Scientist: How does a nanobody cover an oily, aromatic patch while accommodating the acidic and basic groups around it? That is the problem at this site on a cyanobacterial protein of the nuclear transport factor 2 family.

The target sequence is: MSTPFTQDEINTFVADWYKLLDVHAPLESYKPLIADNFVLTVPEFTVEGWEGFKGWYERAIGLFFDEVHEVKSAEIVGTEGDITQVKVVVRWEASRWIPPAATSDRIIMDAYQTWHLTRSAAGTPAFVKYIVDKAEYAEGSATL

The starting nanobody is: EVQLVESGGGLVQAGGSLRLSCVASGITSLSFGAAWYRQPPGNERDWVATITRDGTYYADSVKGRFTVSRDNAKNTLYLQMNSLEPEDTATYYCWDVFWQIWGQGTLVTVSS

Structure prediction before any mutation:
Amino acid sequence: MSTPFTQDEINTFVADWYKLLDVHAPLESYKPLIADNFVLTVPEFTVEGWEGFKGWYERAIGLFFDEVHEVKSAEIVGTEGDITQVKVVVRWEASRWIPPAATSDRIIMDAYQTWHLTRSAAGTPAFVKYIVDKAEYAEGSATL
Amino acid sequence: EVQLVESGGGLVQAGGSLRLSCVASGITSLSFGAAWYRQPPGNERDWVATITRDGTYYADSVKGRFTVSRDNAKNTLYLQMNSLEPEDTATYYCWDVFWQIWGQGTLVTVSS
């Protein structure tokens, strides 16, 4: 039975994760962070596994740019077996351009997320579930 | 795999109306946003209309005559085309904003 993640380990991982997203890091950076049984769920759809993550990521970085994630909270809410459950609230800002618009849209929202994390073979965090439970948009924000 | 299938095209006289449909299948959800494009014979593919959660948007050449809408329960995008003109003759394509995929198109021919 692996050692549960500490809150400090989670805080570090959360910061590292969103840094990768903000800089549109190459897919290689994500491969060790995605477990074999990974599921990503957003209100619009669900994707599974590495191929699901890859497809989602490639489309997301093609649609959204000038991204900023500001972590508001990341709290361990439970541990079940080798799974650590984390509730994350993050302010996400991004620009989106839908051709042939003359300008981009700006999205500003708080995303409420549920993470299921496990330790990889290397002892580092890996996602089993990445769930966006809901979004709360700032006034004037474009919506997804 | 993700597919978009257009239907509803055909031959219509100037002044007439047609309603096009685009059905999405697979993991695609048109709720992220979707658009209609058209390709007149021998020309480039031109934007016609877009629908997002924030609203509907139209090319100047079709404003007031075309209406884009969608039925999320049926995963279907619609284009109601009224007061058709010969210049509207084209193959009409459905396009998904997030997955950036095209359908195979449906031909609309508007005769004088």

Numbering is sequential along each chain, not by an antibody scheme.

Colleague: Every structure and binding outcome here comes from computation, not experiment. Mutations are always in the nanobody, and the residues they contact are the target's.

Scientist: Take D54S with F98W. In CDR2, Asp54 forms a salt bridge with Arg96, hydrogen-bonds to Thr143 and rests on Ala142. In CDR3, Phe98 lies against Phe45, Trp56, Arg59 and Ala60. True or false: this mutant binds about as well as the parent sequence, our best so far?

Colleague: False, it is predicted to bind worse, with no reliable pose. Serine gives up the charge and tryptophan may crowd the site, but either could be responsible.

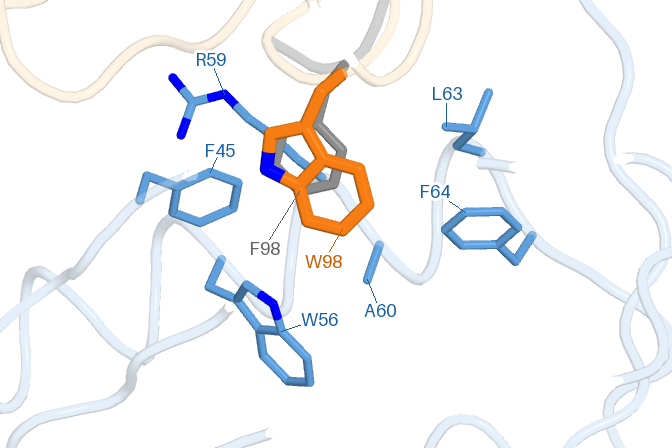
F98W beside target Phe45, Trp56, Arg59 and Ala60, with the old side chain gray, the new one orange and the target blue. Each close-up shows one of several predicted models, with close polar atoms joined by dashes; the discussion ignores those that don't recur across predictions.

Scientist: Is D54R with W99F likely to gain or lose affinity? Trp99, in CDR3, covers Phe45, Val47, Trp56 and Arg59.

Colleague: Likely to lose it, and its placement is uncertain. Arginine may repel the target's Arg96, while phenylalanine offers less surface than tryptophan.

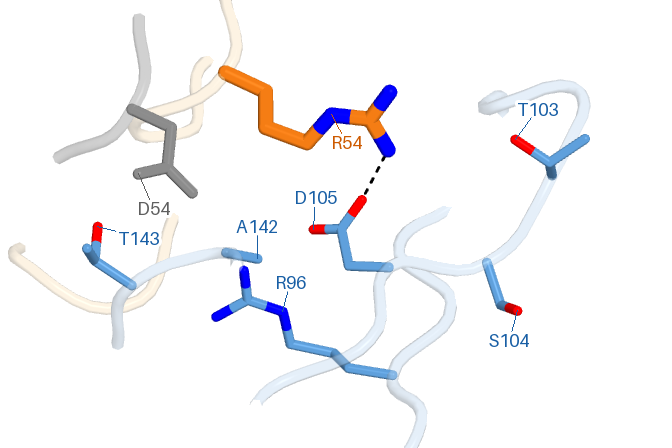
D54R near target Arg96, Asp105 and Thr143.

Scientist: What happens with S29H and V97I? Ser29 in CDR1 grazes Glu44, and Val97 in CDR3 sits against Leu63 and Ile98.

Colleague: Binding likely goes down. Both side chains grow, so crowding is possible, but there is no dependable pose to show it.

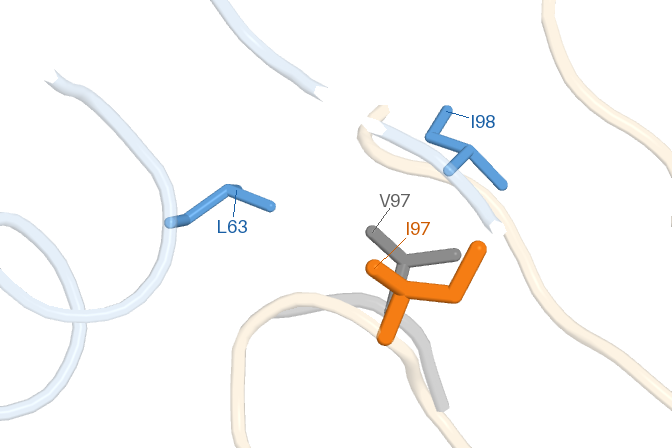
V97I beside target Leu63 and Ile98.

Scientist: Is T52V with D54Q beneficial? Thr52 in CDR2 only brushes Ile98, while Asp54 pairs with Arg96.

Colleague: No, it is predicted to be detrimental, and the pose is unresolved. Glutamine cannot form that salt bridge, and valine removes a hydroxyl; either may matter.

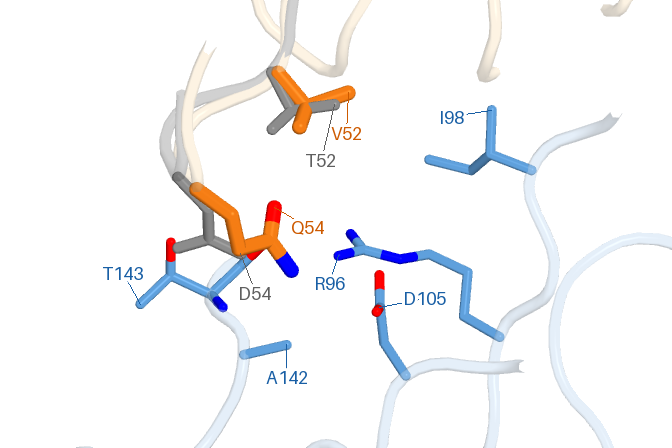
D54Q and T52V laid onto the earlier pose, near target Arg96, Ile98 and Thr143.

Scientist: If R53G is the only difference, does binding stay the same? Arg53 in CDR2 forms a salt bridge with Glu44, lies against Leu144 and hydrogen-bonds to its backbone.

Colleague: No, predicted binding rises sharply, and this becomes the parent sequence. The Gly53 backbone hydrogen-bonds to Thr143, and the nanobody's Ser29 settles against Glu44. The loops may seat better in this setting, enough to outweigh the lost salt bridge.

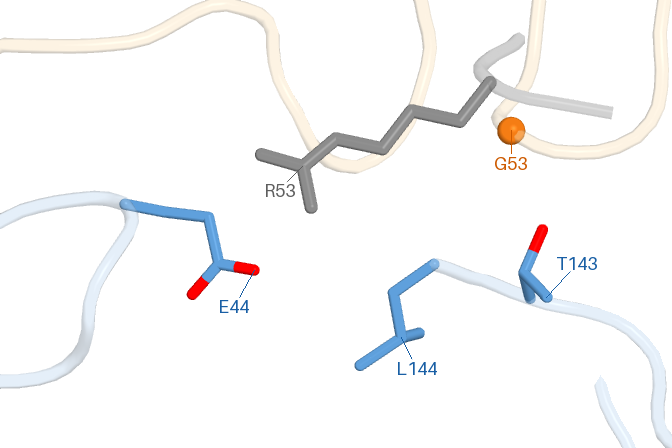
R53G near target Glu44, Thr143 and Leu144.

Scientist: Now D54S with W99F. Asp54 still engages Arg96 and Thr143, but lies near the like charge of the target's Asp105. Trp99 keeps its broad footprint. Binding is about equal: true or false?

Colleague: False, it is predicted to be far worse. Ser54 retains only a hydrogen bond to the Thr143 backbone, and Phe99 reaches only Phe45. Gly53 gains a backbone bond to Leu144, but the lost salt bridge and aromatic coverage probably outweigh it.

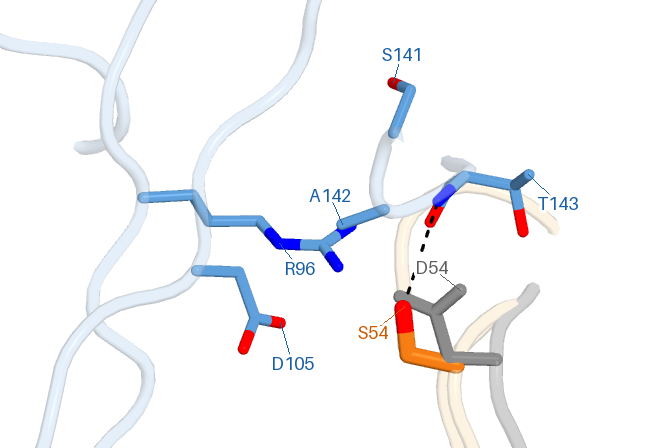
D54S near target Arg96, Asp105 and Thr143.

Scientist: Does F32N with F98Y gain or lose affinity? Phe32 in CDR1 rests on Glu44, Phe45 and Leu144, and Phe98 now reaches Phe64 too.

Colleague: It likely loses a great deal, and no trustworthy pose emerges. Both mutations bring polar groups to largely oily surfaces, where shedding water may go unrewarded.

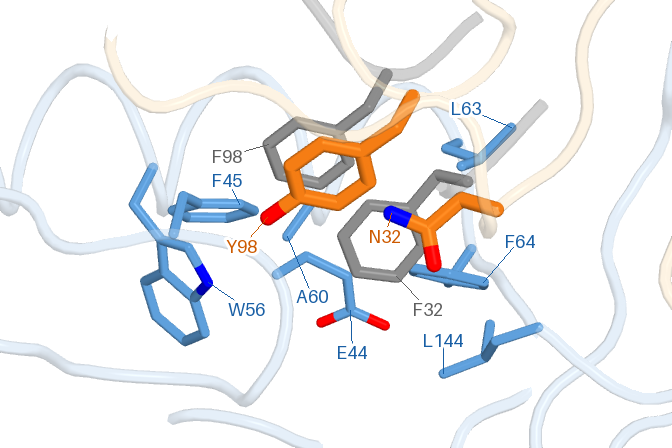
F98Y and F32N among target Glu44, Phe45, Trp56, Phe64 and Leu144.

Scientist: What about binding with D54E and F98M, replacing the aspartate on Arg96 and the ring against Phe45 and Trp56?

Colleague: It likely falls steeply, with the pose left uncertain. Glutamate keeps the charge but may overreach, and methionine is hydrophobic but lacks a flat, rigid face.

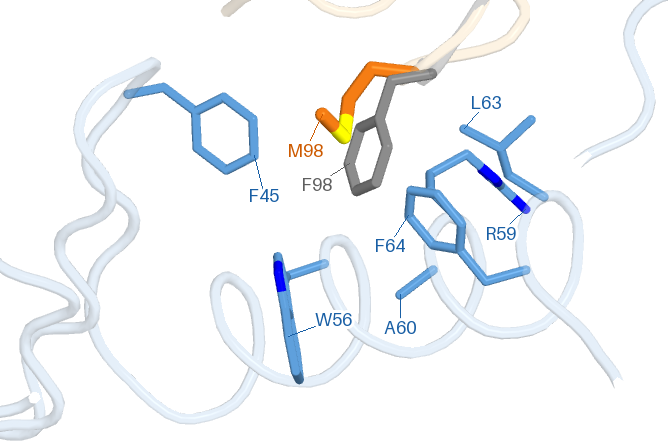
F98M laid onto the earlier pose, near target Phe45, Trp56 and Phe64.

Scientist: Does S31P with F98Y help? Ser31 in CDR1 touches Glu44, and Phe98 occupies the aromatic patch.

Colleague: No, it is predicted to hurt badly, and the mutant cannot be placed reliably. Proline may distort CDR1, or the tyrosine hydroxyl may lack a partner. Both Tyr98 mutants fare poorly, though neither isolates that mutation.

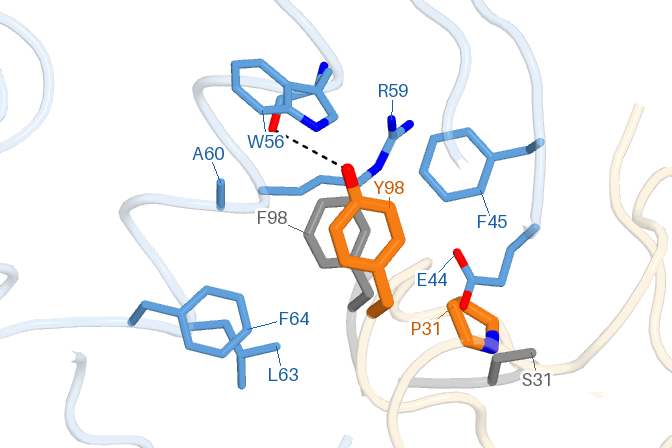
F98Y and S31P near target Glu44, Phe45 and Trp56.

Scientist: With F32R alone, replacing the ring on Glu44, Phe45 and Leu144, is binding unchanged?

Colleague: No, it is expected to drop sharply, with no credible pose. Arginine could in principle pair with Glu44, but in this loop it apparently does not make up for the ring.

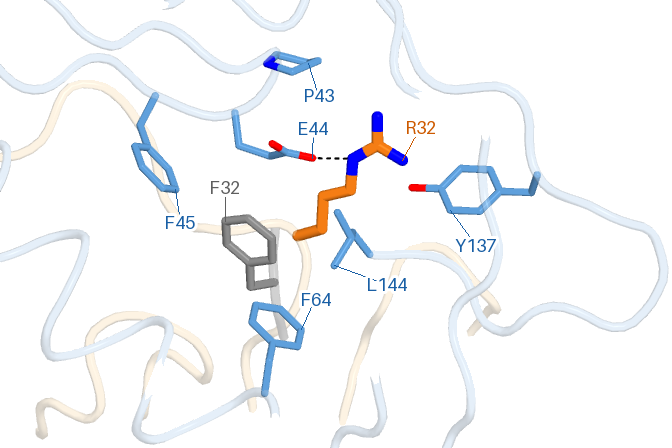
F32R near target Glu44, Phe45 and Leu144.

Scientist: Consider G53H with W99V. Gly53 bonds to Thr143 through its backbone, and Trp99 stretches from Val47 to Arg59. True or false: this mutant matches the parent sequence?

Colleague: False, predicted binding is much weaker and the pose is doubtful. Valine is probably too small to cover tryptophan's surface, though histidine may contribute to the loss.

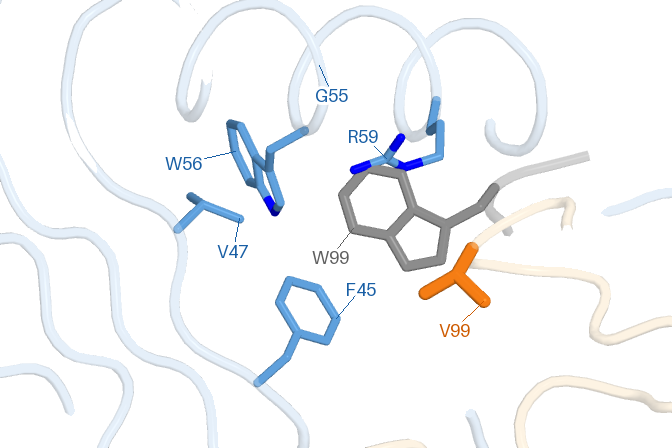
W99V beside target Phe45, Val47, Trp56 and Arg59.

Scientist: Is S29G with F32R likely to gain or lose affinity? Ser29 lies against Glu44, which Phe32 also touches along with Phe45 and Leu144.

Colleague: Likely neither; affinity probably holds, and the parent sequence stays. Arg32 rests on Glu44 and Leu144 without a salt bridge, and Gly29 skims Glu44 and Phe45. The nanobody's Thr28 now meets Phe45, Ser31 leaves Glu44, and Gly53 and Trp99 add backbone hydrogen bonds. Since F32R alone scores so differently, glycine presumably lets CDR1 rearrange around the arginine.

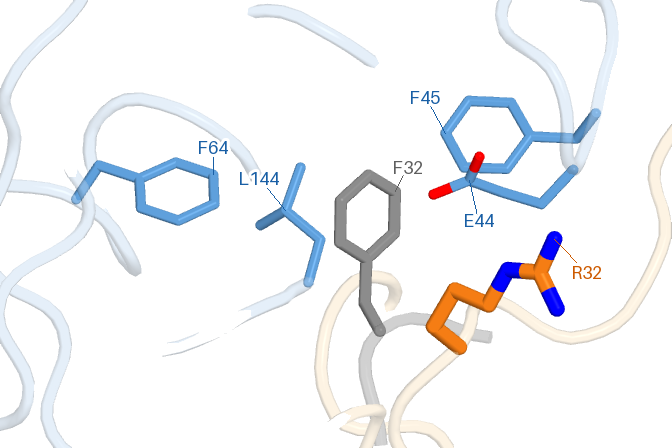
F32R near target Glu44, Phe45, Phe64 and Leu144.

Scientist: What happens with F32L and W99H, at the two aromatic residues that both touch Phe45?

Colleague: Binding likely drops a long way, and no pose is convincing. Leucine and histidine each offer less hydrophobic surface, which may leave the target's Phe45 poorly covered.

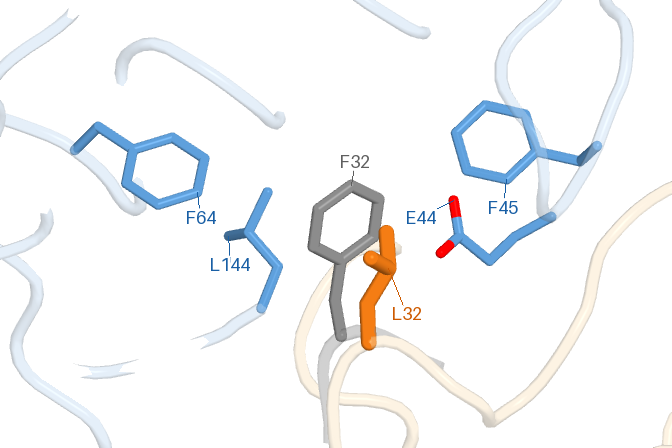
F32L near target Glu44, Phe45 and Leu144.

Scientist: Is T28S with F32Y beneficial? Thr28 in CDR1 has no lasting contact, while Phe32 lies on Glu44, Phe45 and Leu144.

Colleague: Yes, it is predicted to be, and it becomes the parent sequence. Tyr32 keeps a ring against Glu44 and Phe45 and adds a hydrogen bond to Glu44. Trp99 also picks up the target's Gly55. Ser28 makes no steady contact, so tyrosine is the likelier cause, though it is not isolated.

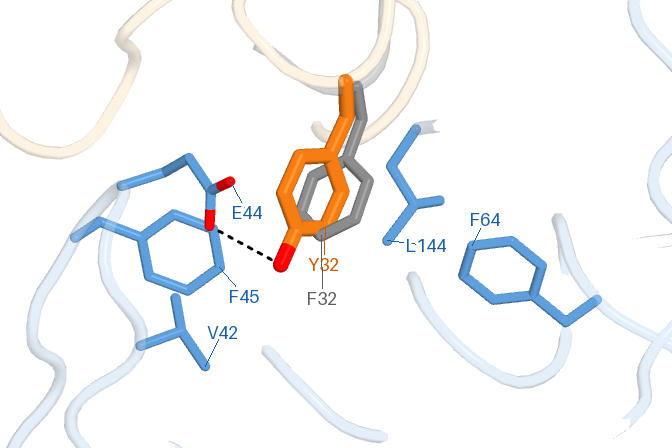
F32Y near target Glu44, Phe45 and Leu144.

Scientist: If G53R and G55K are the only differences, does binding stay the same? In CDR2, Gly53 makes backbone bonds to Thr143 and Leu144, and the nanobody's Gly55 has no stable contact.

Colleague: No, it is expected to increase, so both carry into the parent sequence. Lys55 forms a salt bridge with Asp105, and Asp54 no longer sits close to that like charge. Arg53 regains its packing and hydrogen bond with Leu144, though not its Glu44 salt bridge. Removing this arginine helped earlier, so the lysine may drive the gain, or the altered surroundings may now suit arginine.

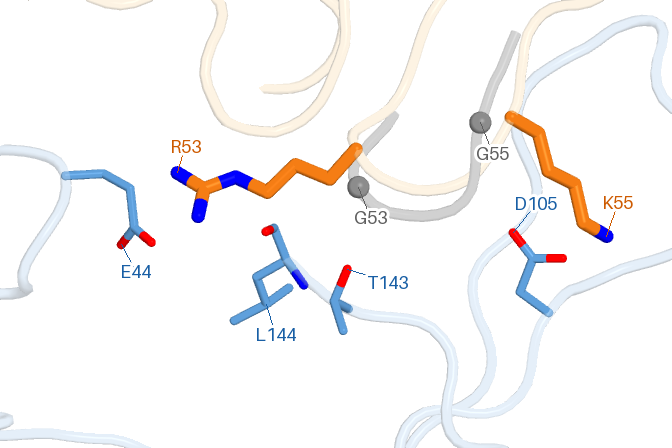
G53R and G55K near target Glu44, Asp105, Thr143 and Leu144.

Scientist: Take S29L with Y32F. Ser29 just brushes Glu44, while Tyr32 hydrogen-bonds to it and rests on Phe45 and Leu144. The two designs bind about equally: true or false?

Colleague: False, the mutant is predicted to bind far worse. Phe32 stays on Glu44 and Phe45 but loses the hydrogen bond and Leu144. Leu29 finds no steady partner, and Asp54 slips off Ala142. This fits a useful role for the hydroxyl, although leucine may also disturb the loop.

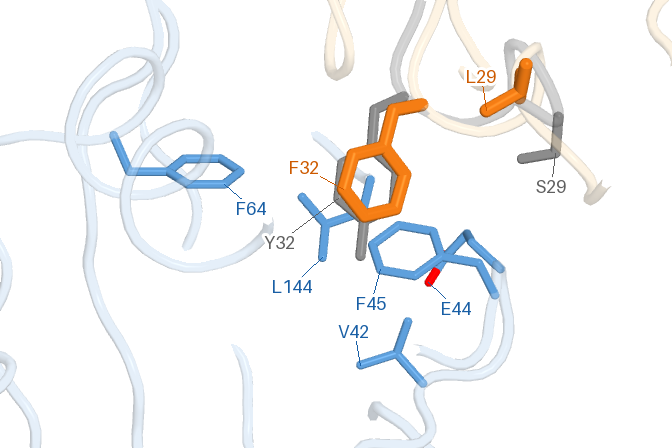
Y32F and S29L near target Glu44, Phe45 and Leu144.

Scientist: Which design is best overall, and what does this target want?

Colleague: The best carries T28S, F32Y and G55K, with Arg53 restored. Its modelled interface is confident, and its predicted binding is far better than at the start.

Its sequence is: EVQLVESGGGLVQAGGSLRLSCVASGISSLSYGAAWYRQPPGNERDWVATITRDKTYYADSVKGRFTVSRDNAKNTLYLQMNSLEPEDTATYYCWDVFWQIWGQGTLVTVSS

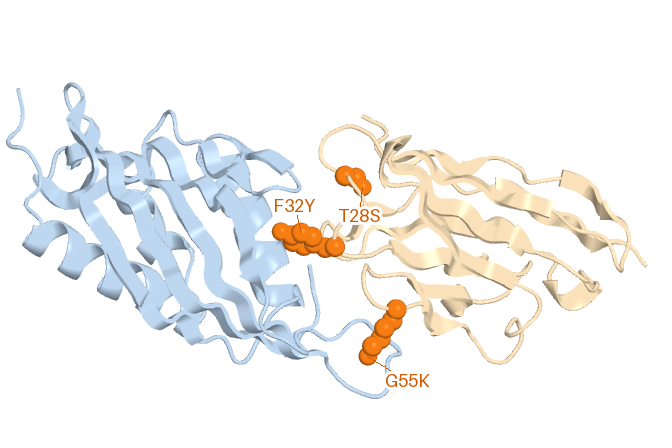
The final complex, with the target pale blue, the nanobody pale orange and side chains that differ from the start as orange spheres.

Colleague: The predictions favor an aromatic core with well-placed polar groups at its rim. In CDR3, Phe98 and Trp99 cover the target's Phe45, Trp56 and Arg59, while Val97 meets Leu63 and Ile98. Framework Trp47 rests on the target's Pro100. In CDR1, Tyr32 supplies both a ring for Phe45 and a hydroxyl for Glu44.

In CDR2, they favor Lys55 opposite the target's Asp105, and the short Asp54, which hydrogen-bonds to Thr143 even though its Arg96 salt bridge is absent from the final model. Position 53 suits glycine or arginine, depending on context.

They argue against replacing Asp54, Phe98 or Trp99, although those changes always come paired with another mutation. They also disfavor bulk at position 29 and losing the ring at 32, which is tolerated only for arginine accompanied by Gly29.